The target, a DksA C4-type domain-containing protein from Gammaproteobacteria: MPRDITHKKSHHNAQGPRAMTDDELISEFTRLAERDGKTVLEVGVVTWGGAHSHSPELSWKAFRQWSRPPTNERLAAAQMKALETSRFFRVCRHCKERVNAGHMLDQEICQSCAEKELGVTF

The starting binder, a 117-residue nanobody: QVQLQESGGGLVQPGGSLRLSCAASGSISSIDRIGWYRQAPGKQREPVAISIRGRSLYYAEPVKGRFTISRDNAQNKVYLQMNSLKPEDTAVYYCWLWEYDDGAESWGQGTQVTVSS

The predicted pose of the binder on its target:
């Protein structure tokens, strides 16, 4: 599928490293897959792996499925719904940026803000 | 649902030490975020130290170098060693965990730490 080149900014002049627009989050953390004859929108959640893993991985979760490929409108609506789903993405209380749930320190503060505010290193 | 229970709080003089313990009702080896928060009178609850499974230990700036978090996955416990305690460390300390990919969060009941001469 061709990539949507429309730039929709929801995070004007985002602060700090790792700030991403909603379009960038969709591009990096959502995908379409074929499963059992259906088109599935999957959402990647950052995990830190099992015991002894030293790098982040994506754990892909099924979120929406269709018996036939969705229209662009239906896909965009599902992608926006994924961004609003707190087990996938959260908005940091400090910087106000939406981030992958695995990039949060806790439910309120993202890892980037924790590094700046709390001296936490990831 | 994992349940958490803190112990080890108490009254201590400035410069003293305490070790907080948190017992979990189930395995913590698969939990990515587990750690300690505190709430002083009239203030919001704030993070103190957070352990990320198999990866990193994180500390709030005011406690760096004085507090040490550790896990014992075999006993399903997490600890907070608090050294060089100051009056501003006085708070209720809470054990906490979060499984962010399914939204599960657990808090202990809290243990009071009072640093006073």

The target site includes strand residues V45–T47, S59 and K61, helical residues A101, G102, Q111, A114 and E115, and loop residues W48, R87, M104–Q107 and L118–V120. Numbering is sequential along each chain, not by an antibody scheme, and all substitutions are in the binder. Structures and binding changes alike come from a model's predictions, not from measurement. The starting nanobody, the first baseline, cannot be placed reliably on the target.

## Candidate 1

With R33N in CDR1 and I52V in CDR2, the nanobody is predicted to bind better and becomes the baseline. A defined pose emerges: binder N33 hydrogen-bonds to the backbone of target M104 and L105, and binder V52 rests against target W48. A short amide plausibly suits that backbone better than a long arginine, although neither substitution is tested alone.

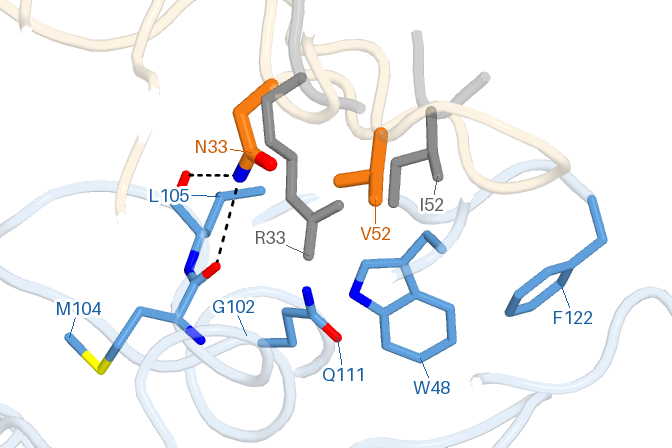
R33N and I52V near target W48, M104 and L105, with old side chains gray, new ones orange and target residues blue. The close-ups each come from a single predicted structure, whose polar contacts are dashed; the text counts only contacts that most of the models share.

## Candidate 2

The CDR3 pair D101N and E105A is strongly disfavored by the calculation. In the baseline, binder D101 forms a salt bridge with target K61, and binder E105 hydrogen-bonds to target Q107. Asparagine lacks the charge and alanine the polar group, and either loss could explain why the pose becomes uncertain.

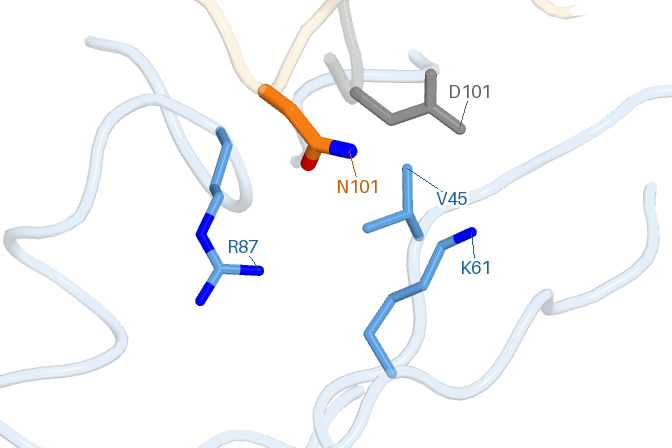
D101N with target V45, K61 and R87.

## Candidate 3

L57W in CDR2 is predicted to bind far worse. The leucine lies against target T121, and their backbones hydrogen-bond. No reliable pose remains with tryptophan, whose large ring may not fit beside this pairing.

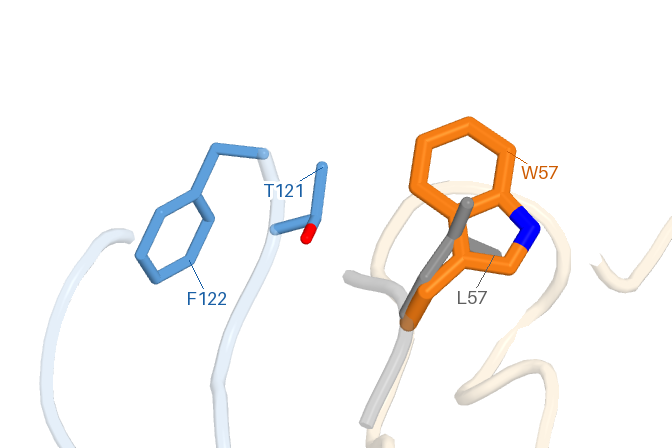
L57W overlaid on the baseline pose, with target T121 and F122.

## Candidate 4

V52I in CDR2 with Y100V in CDR3 leaves predicted binding about the same, so the baseline stands. Isoleucine keeps the contact with target W48 and adds Q111. Binder Y100 packs against target V45, A101 and G102 and hydrogen-bonds to the V46 backbone, whereas valine retains only A101. Either the tyrosine's extra contacts matter little or the isoleucine offsets their loss.

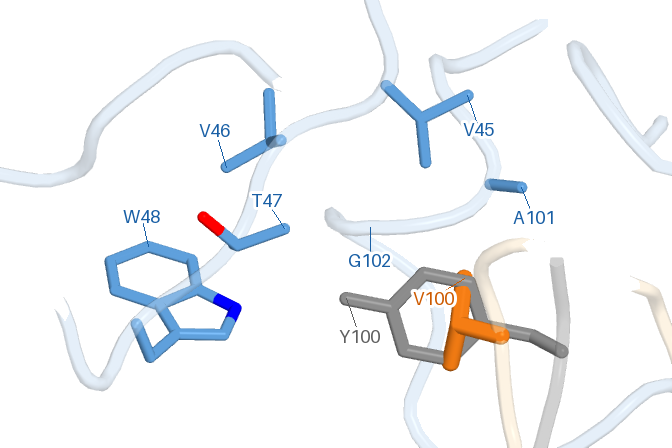
Y100V with target V45, V46, A101 and G102.

## Candidate 5

The calculation strongly disfavors Y59D in CDR2 combined with Y100S, and no dependable pose is found. Binder Y59 pairs backbone to backbone with target G119, an arrangement that a charged aspartate might unsettle. Serine also gives up the nonpolar surface that binder position 100 offers target A101.

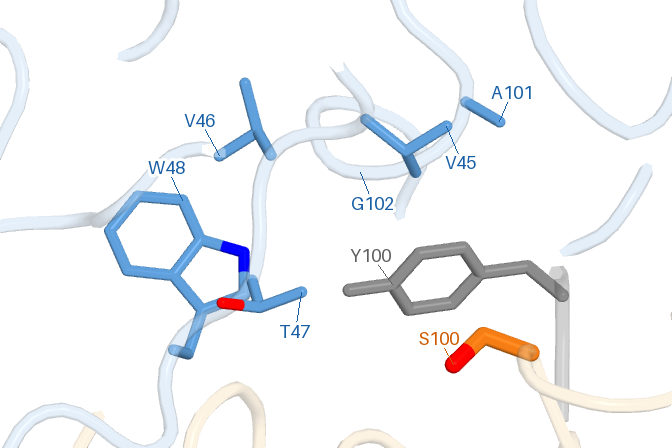
Y100S overlaid on the baseline pose, with target V45, V46 and A101.

## Candidate 6

Y59P with Y100S is likewise predicted to bind far worse, with no settled placement. Proline has no backbone NH and restricts the chain's shape, which could disrupt the pairing with target G119. Its effect cannot be separated from the serine's.

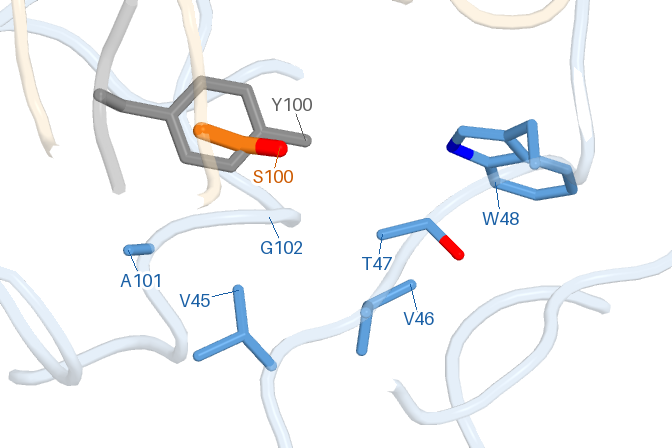
Y100S with target V45, A101 and G102.

## Candidate 7

L57Q and Y100E together are heavily disfavored by the calculation. Glutamine replaces the leucine on target T121, and glutamate brings a charge to the largely nonpolar patch at target V45 and A101. Either mismatch might leave the pose unresolved.

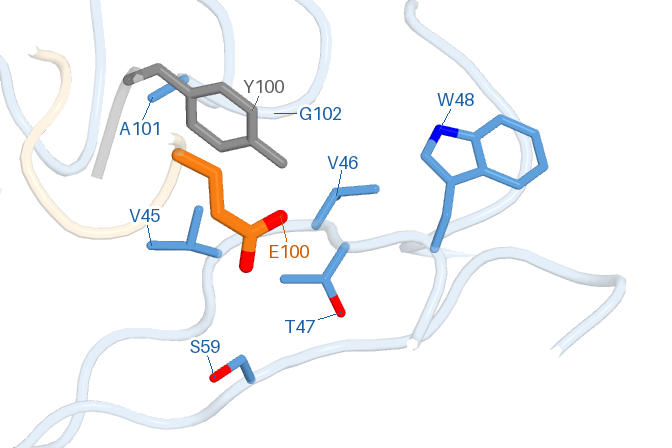
Y100E with target V45, S59 and A101.

## Candidate 8

Combining N33I in CDR1 with W98F in CDR3 gives a candidate predicted to bind far worse, without a credible pose. Isoleucine cannot reproduce the asparagine's hydrogen bonding to target M104 and L105. Binder W98 spreads across target R90 and M104–Q107, a surface that the smaller phenylalanine probably covers less fully.

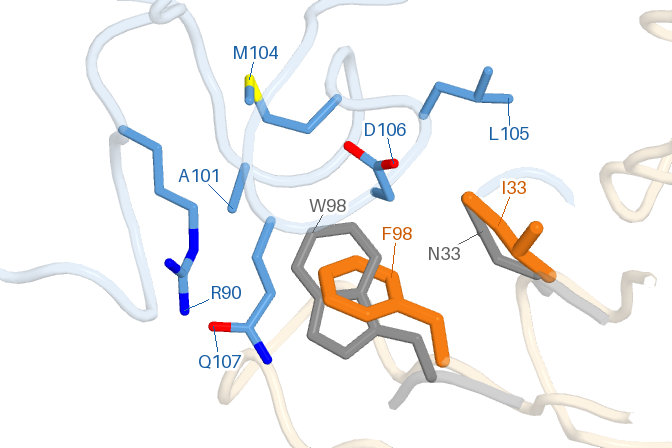
W98F and N33I overlaid on the baseline pose, with target R90 and M104–Q107.

## Candidate 9

On its own, I50R in CDR2 is strongly disfavored by the calculation. Binder I50 makes a hydrophobic contact with target L105. A long, charged arginine is probably hard to bury there, and the model no longer settles on a pose.

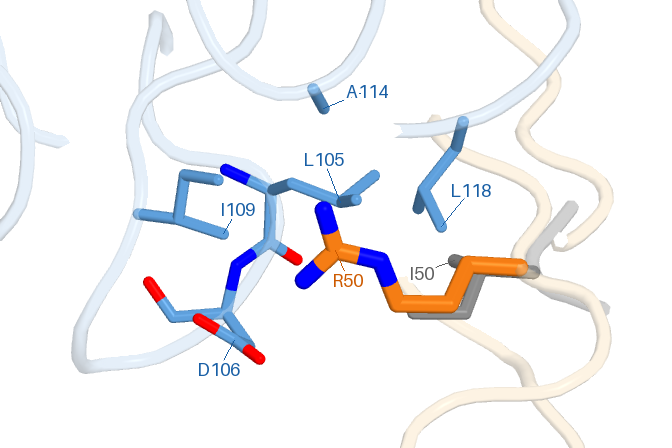
I50R overlaid on the baseline pose, with target L105, D106 and I109.

## Candidate 10

L57K with Y100S is predicted to bind worse. The complex persists, but lysine only grazes target T121, and serine trades the tyrosine's contacts for a faint touch on target R87. Since a pose survives with this serine, the position 59 substitutions probably contribute to the larger losses in candidates 5 and 6.

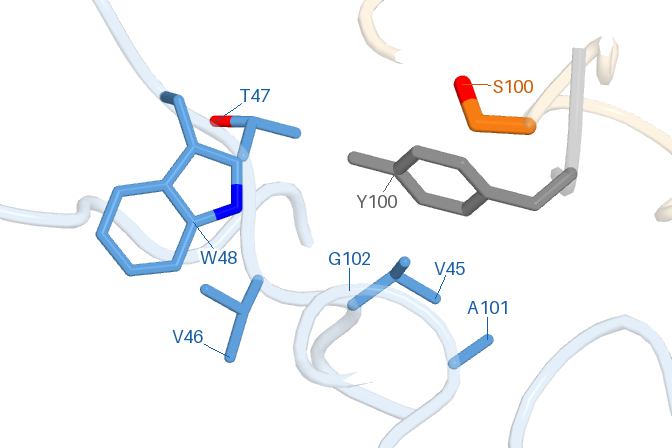
Y100S with target V46, A101 and G102.

## Candidate 11

The calculation sharply disfavors Y59V with Y100F, and the pose becomes indeterminate. Phenylalanine keeps the ring but cannot hydrogen-bond to target V46. Candidate 4 tolerates losing that bond, so suspicion falls more on binder position 59, although its backbone contact with target G119 does not explain a need for tyrosine.

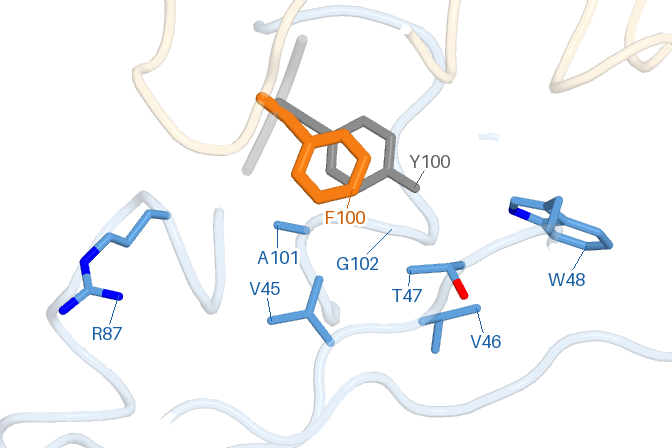
Y100F with target V45, V46 and R87.

## Candidate 12

R55V and Y59H, both in CDR2, are together predicted to bind far worse and yield no trustworthy pose. Binder R55 only brushes target H54 and F122, so little direct contact is at stake there. Replacing binder Y59, beside target G119, is again a plausible but unisolated cause.

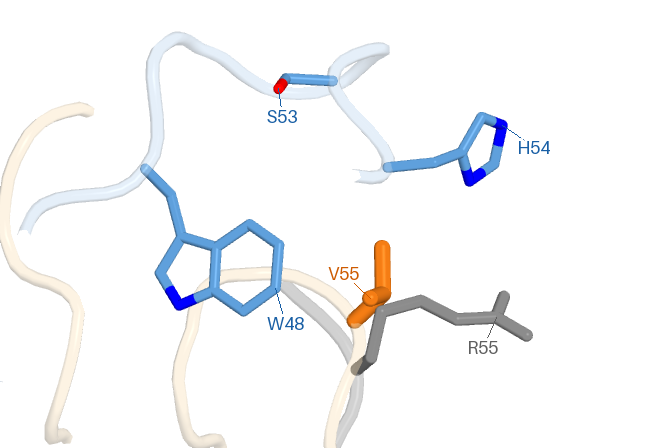
R55V with target W48, S53 and H54.

## Candidate 13

The single CDR2 substitution Y58N is strongly disfavored by the calculation. The tyrosine nestles among target L105, Q111, A114 and V120. A small, polar asparagine probably leaves this mostly hydrophobic surface uncovered, consistent with the loss of a defined pose.

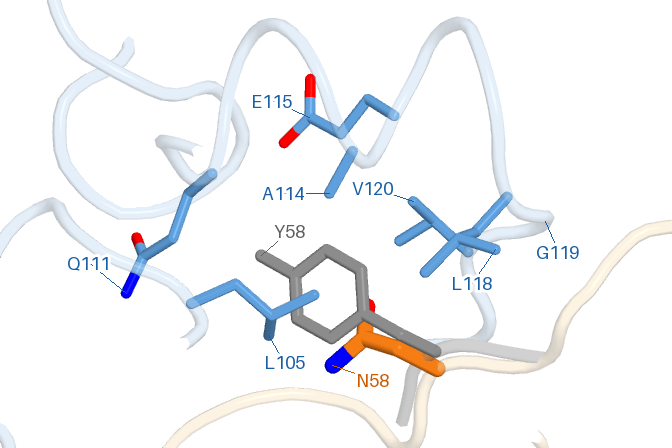
Y58N overlaid on the baseline pose, with target L105, Q111, A114 and V120.

## Candidate 14

With R53Y and G54H in CDR2, the nanobody is predicted to bind worse. Originally, both residues skim target W48, with the arginine also near G49. Tyrosine instead packs against target G50 and A51 and hydrogen-bonds to the A51 backbone, while histidine lightly touches both. These added contacts do not explain the decline, though losing a flexible glycine might strain the loop.

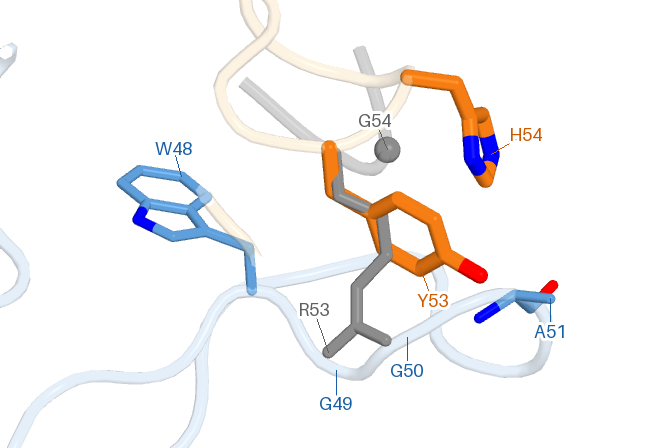
G54H and R53Y with target W48, G49, G50 and A51.

## Candidate 15

R55K in CDR2 with Y100V is favored by the calculation and becomes the baseline. In place of the arginine's marginal contacts, lysine lays its aliphatic chain on target W48 and hydrogen-bonds to Q111. Valine again keeps only target A101, and binder D101 gains a hydrogen bond to target S59. Comparison with candidate 4 hints that the lysine helps, but position 52 also differs.

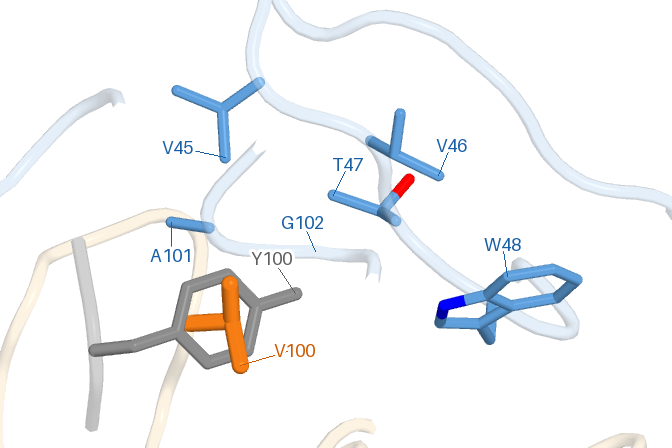
Y100V with target V45, W48 and A101.

## Candidate 16

E99D in CDR3 is predicted to bind better and is carried forward. Neither acid contacts the target consistently. Elsewhere, binder D101 gains a backbone hydrogen bond to target K61, while binder Y58 loses contact with target A114. The shorter side chain may act indirectly by adjusting the shape of CDR3.

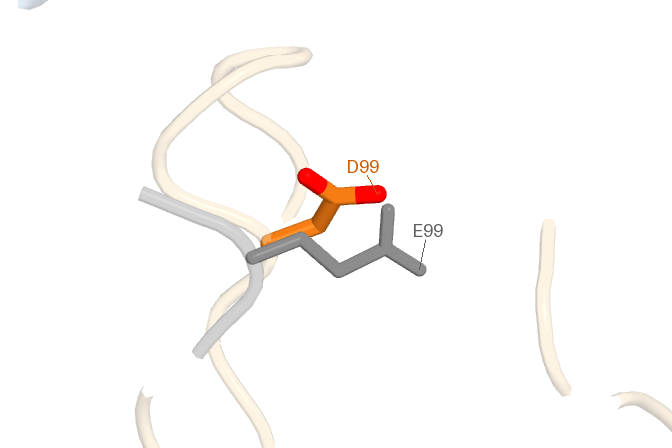
E99D, with no target residue close enough to be drawn.

## Candidate 17

The calculation favors I34V in CDR1 with S56P in CDR2, and both join the baseline. Binder position 34 has no lasting target contact before or after. Proline gives up the serine's hydrogen bond to the target T121 backbone and its packing on F122, and merely grazes V120. However, binder I50 now reaches target D106, and binder L57 reaches target Q111. A stiffer, reseated CDR2 is one possible explanation.

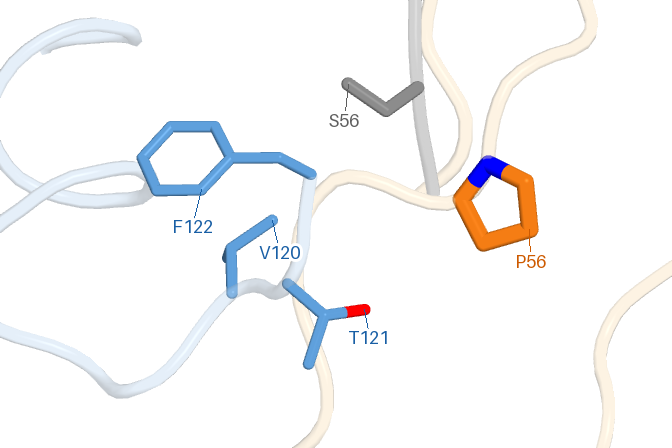
S56P with target V120, T121 and F122.

## Candidate 18

W96R with G103S, both in CDR3, is predicted to bind far worse, and the placement becomes unreliable. Binder W96 packs against target D106, and binder G103 sits at the fringe of target R87. Although arginine could pair with the aspartate, it may not replace the ring's broad surface, and serine may restrict the loop.

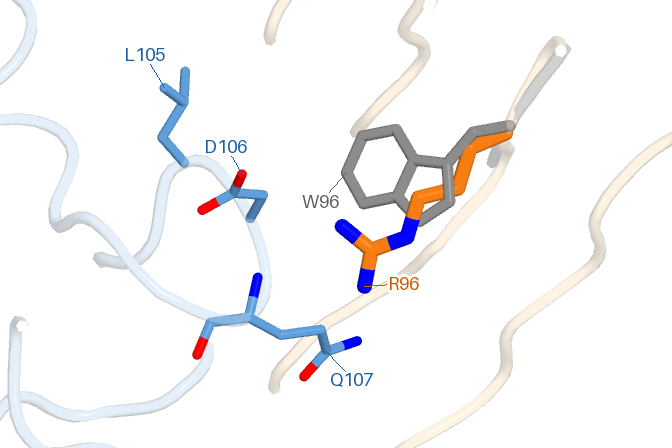
W96R overlaid on the baseline pose, with target L105, D106 and Q107.

## Final design and target preferences

Candidate 17 is the best overall, carrying R33N, I34V, I52V, R55K, S56P, E99D and Y100V. Its modelled interface is confident, and it is predicted to bind far better than the start.

Final sequence: QVQLQESGGGLVQPGGSLRLSCAASGSISSIDNVGWYRQAPGKQREPVAISVRGKPLYYAEPVKGRFTISRDNAQNKVYLQMNSLKPEDTAVYYCWLWDVDDGAESWGQGTQVTVSS

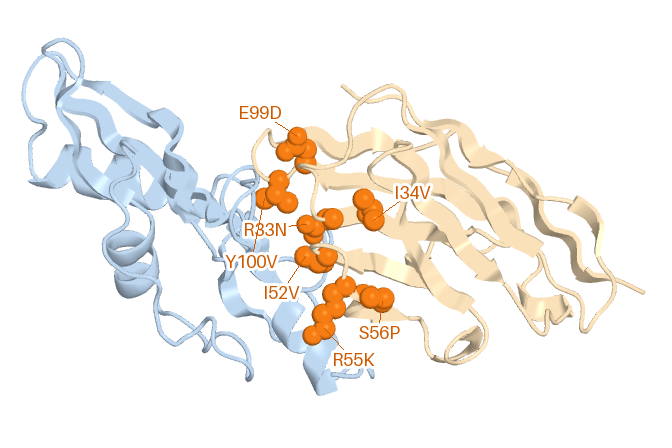
The final complex, with the target pale blue, the binder pale orange and side chains that differ from the start as orange spheres.

The predictions favor a binder centered on the target's M104–Q107 loop. Binder I50, L57 and aromatic Y58 cover target L105 with hydrophobic side chains, while binder W96 and W98 lay broad rings against target D106. Polar groups complete this region: binder N33 meets the loop's backbone, Y37 hydrogen-bonds to target D106, and E105 to target Q107.

Nearby, the favored arrangement has an acid at binder position 101, engaging target K61, S59 and R87. A compact, nonpolar valine at binder position 100 suffices against target A101, and binder V52 and R53 rest on target Q111 and W48, respectively.

The clearest changes to avoid, each disfavored alone, are arginine at binder position 50, tryptophan at 57 and asparagine at 58. Paired substitutions give less certain grounds against replacing binder N33, Y59, W96, W98, D101 or E105, or placing serine or glutamate at 100.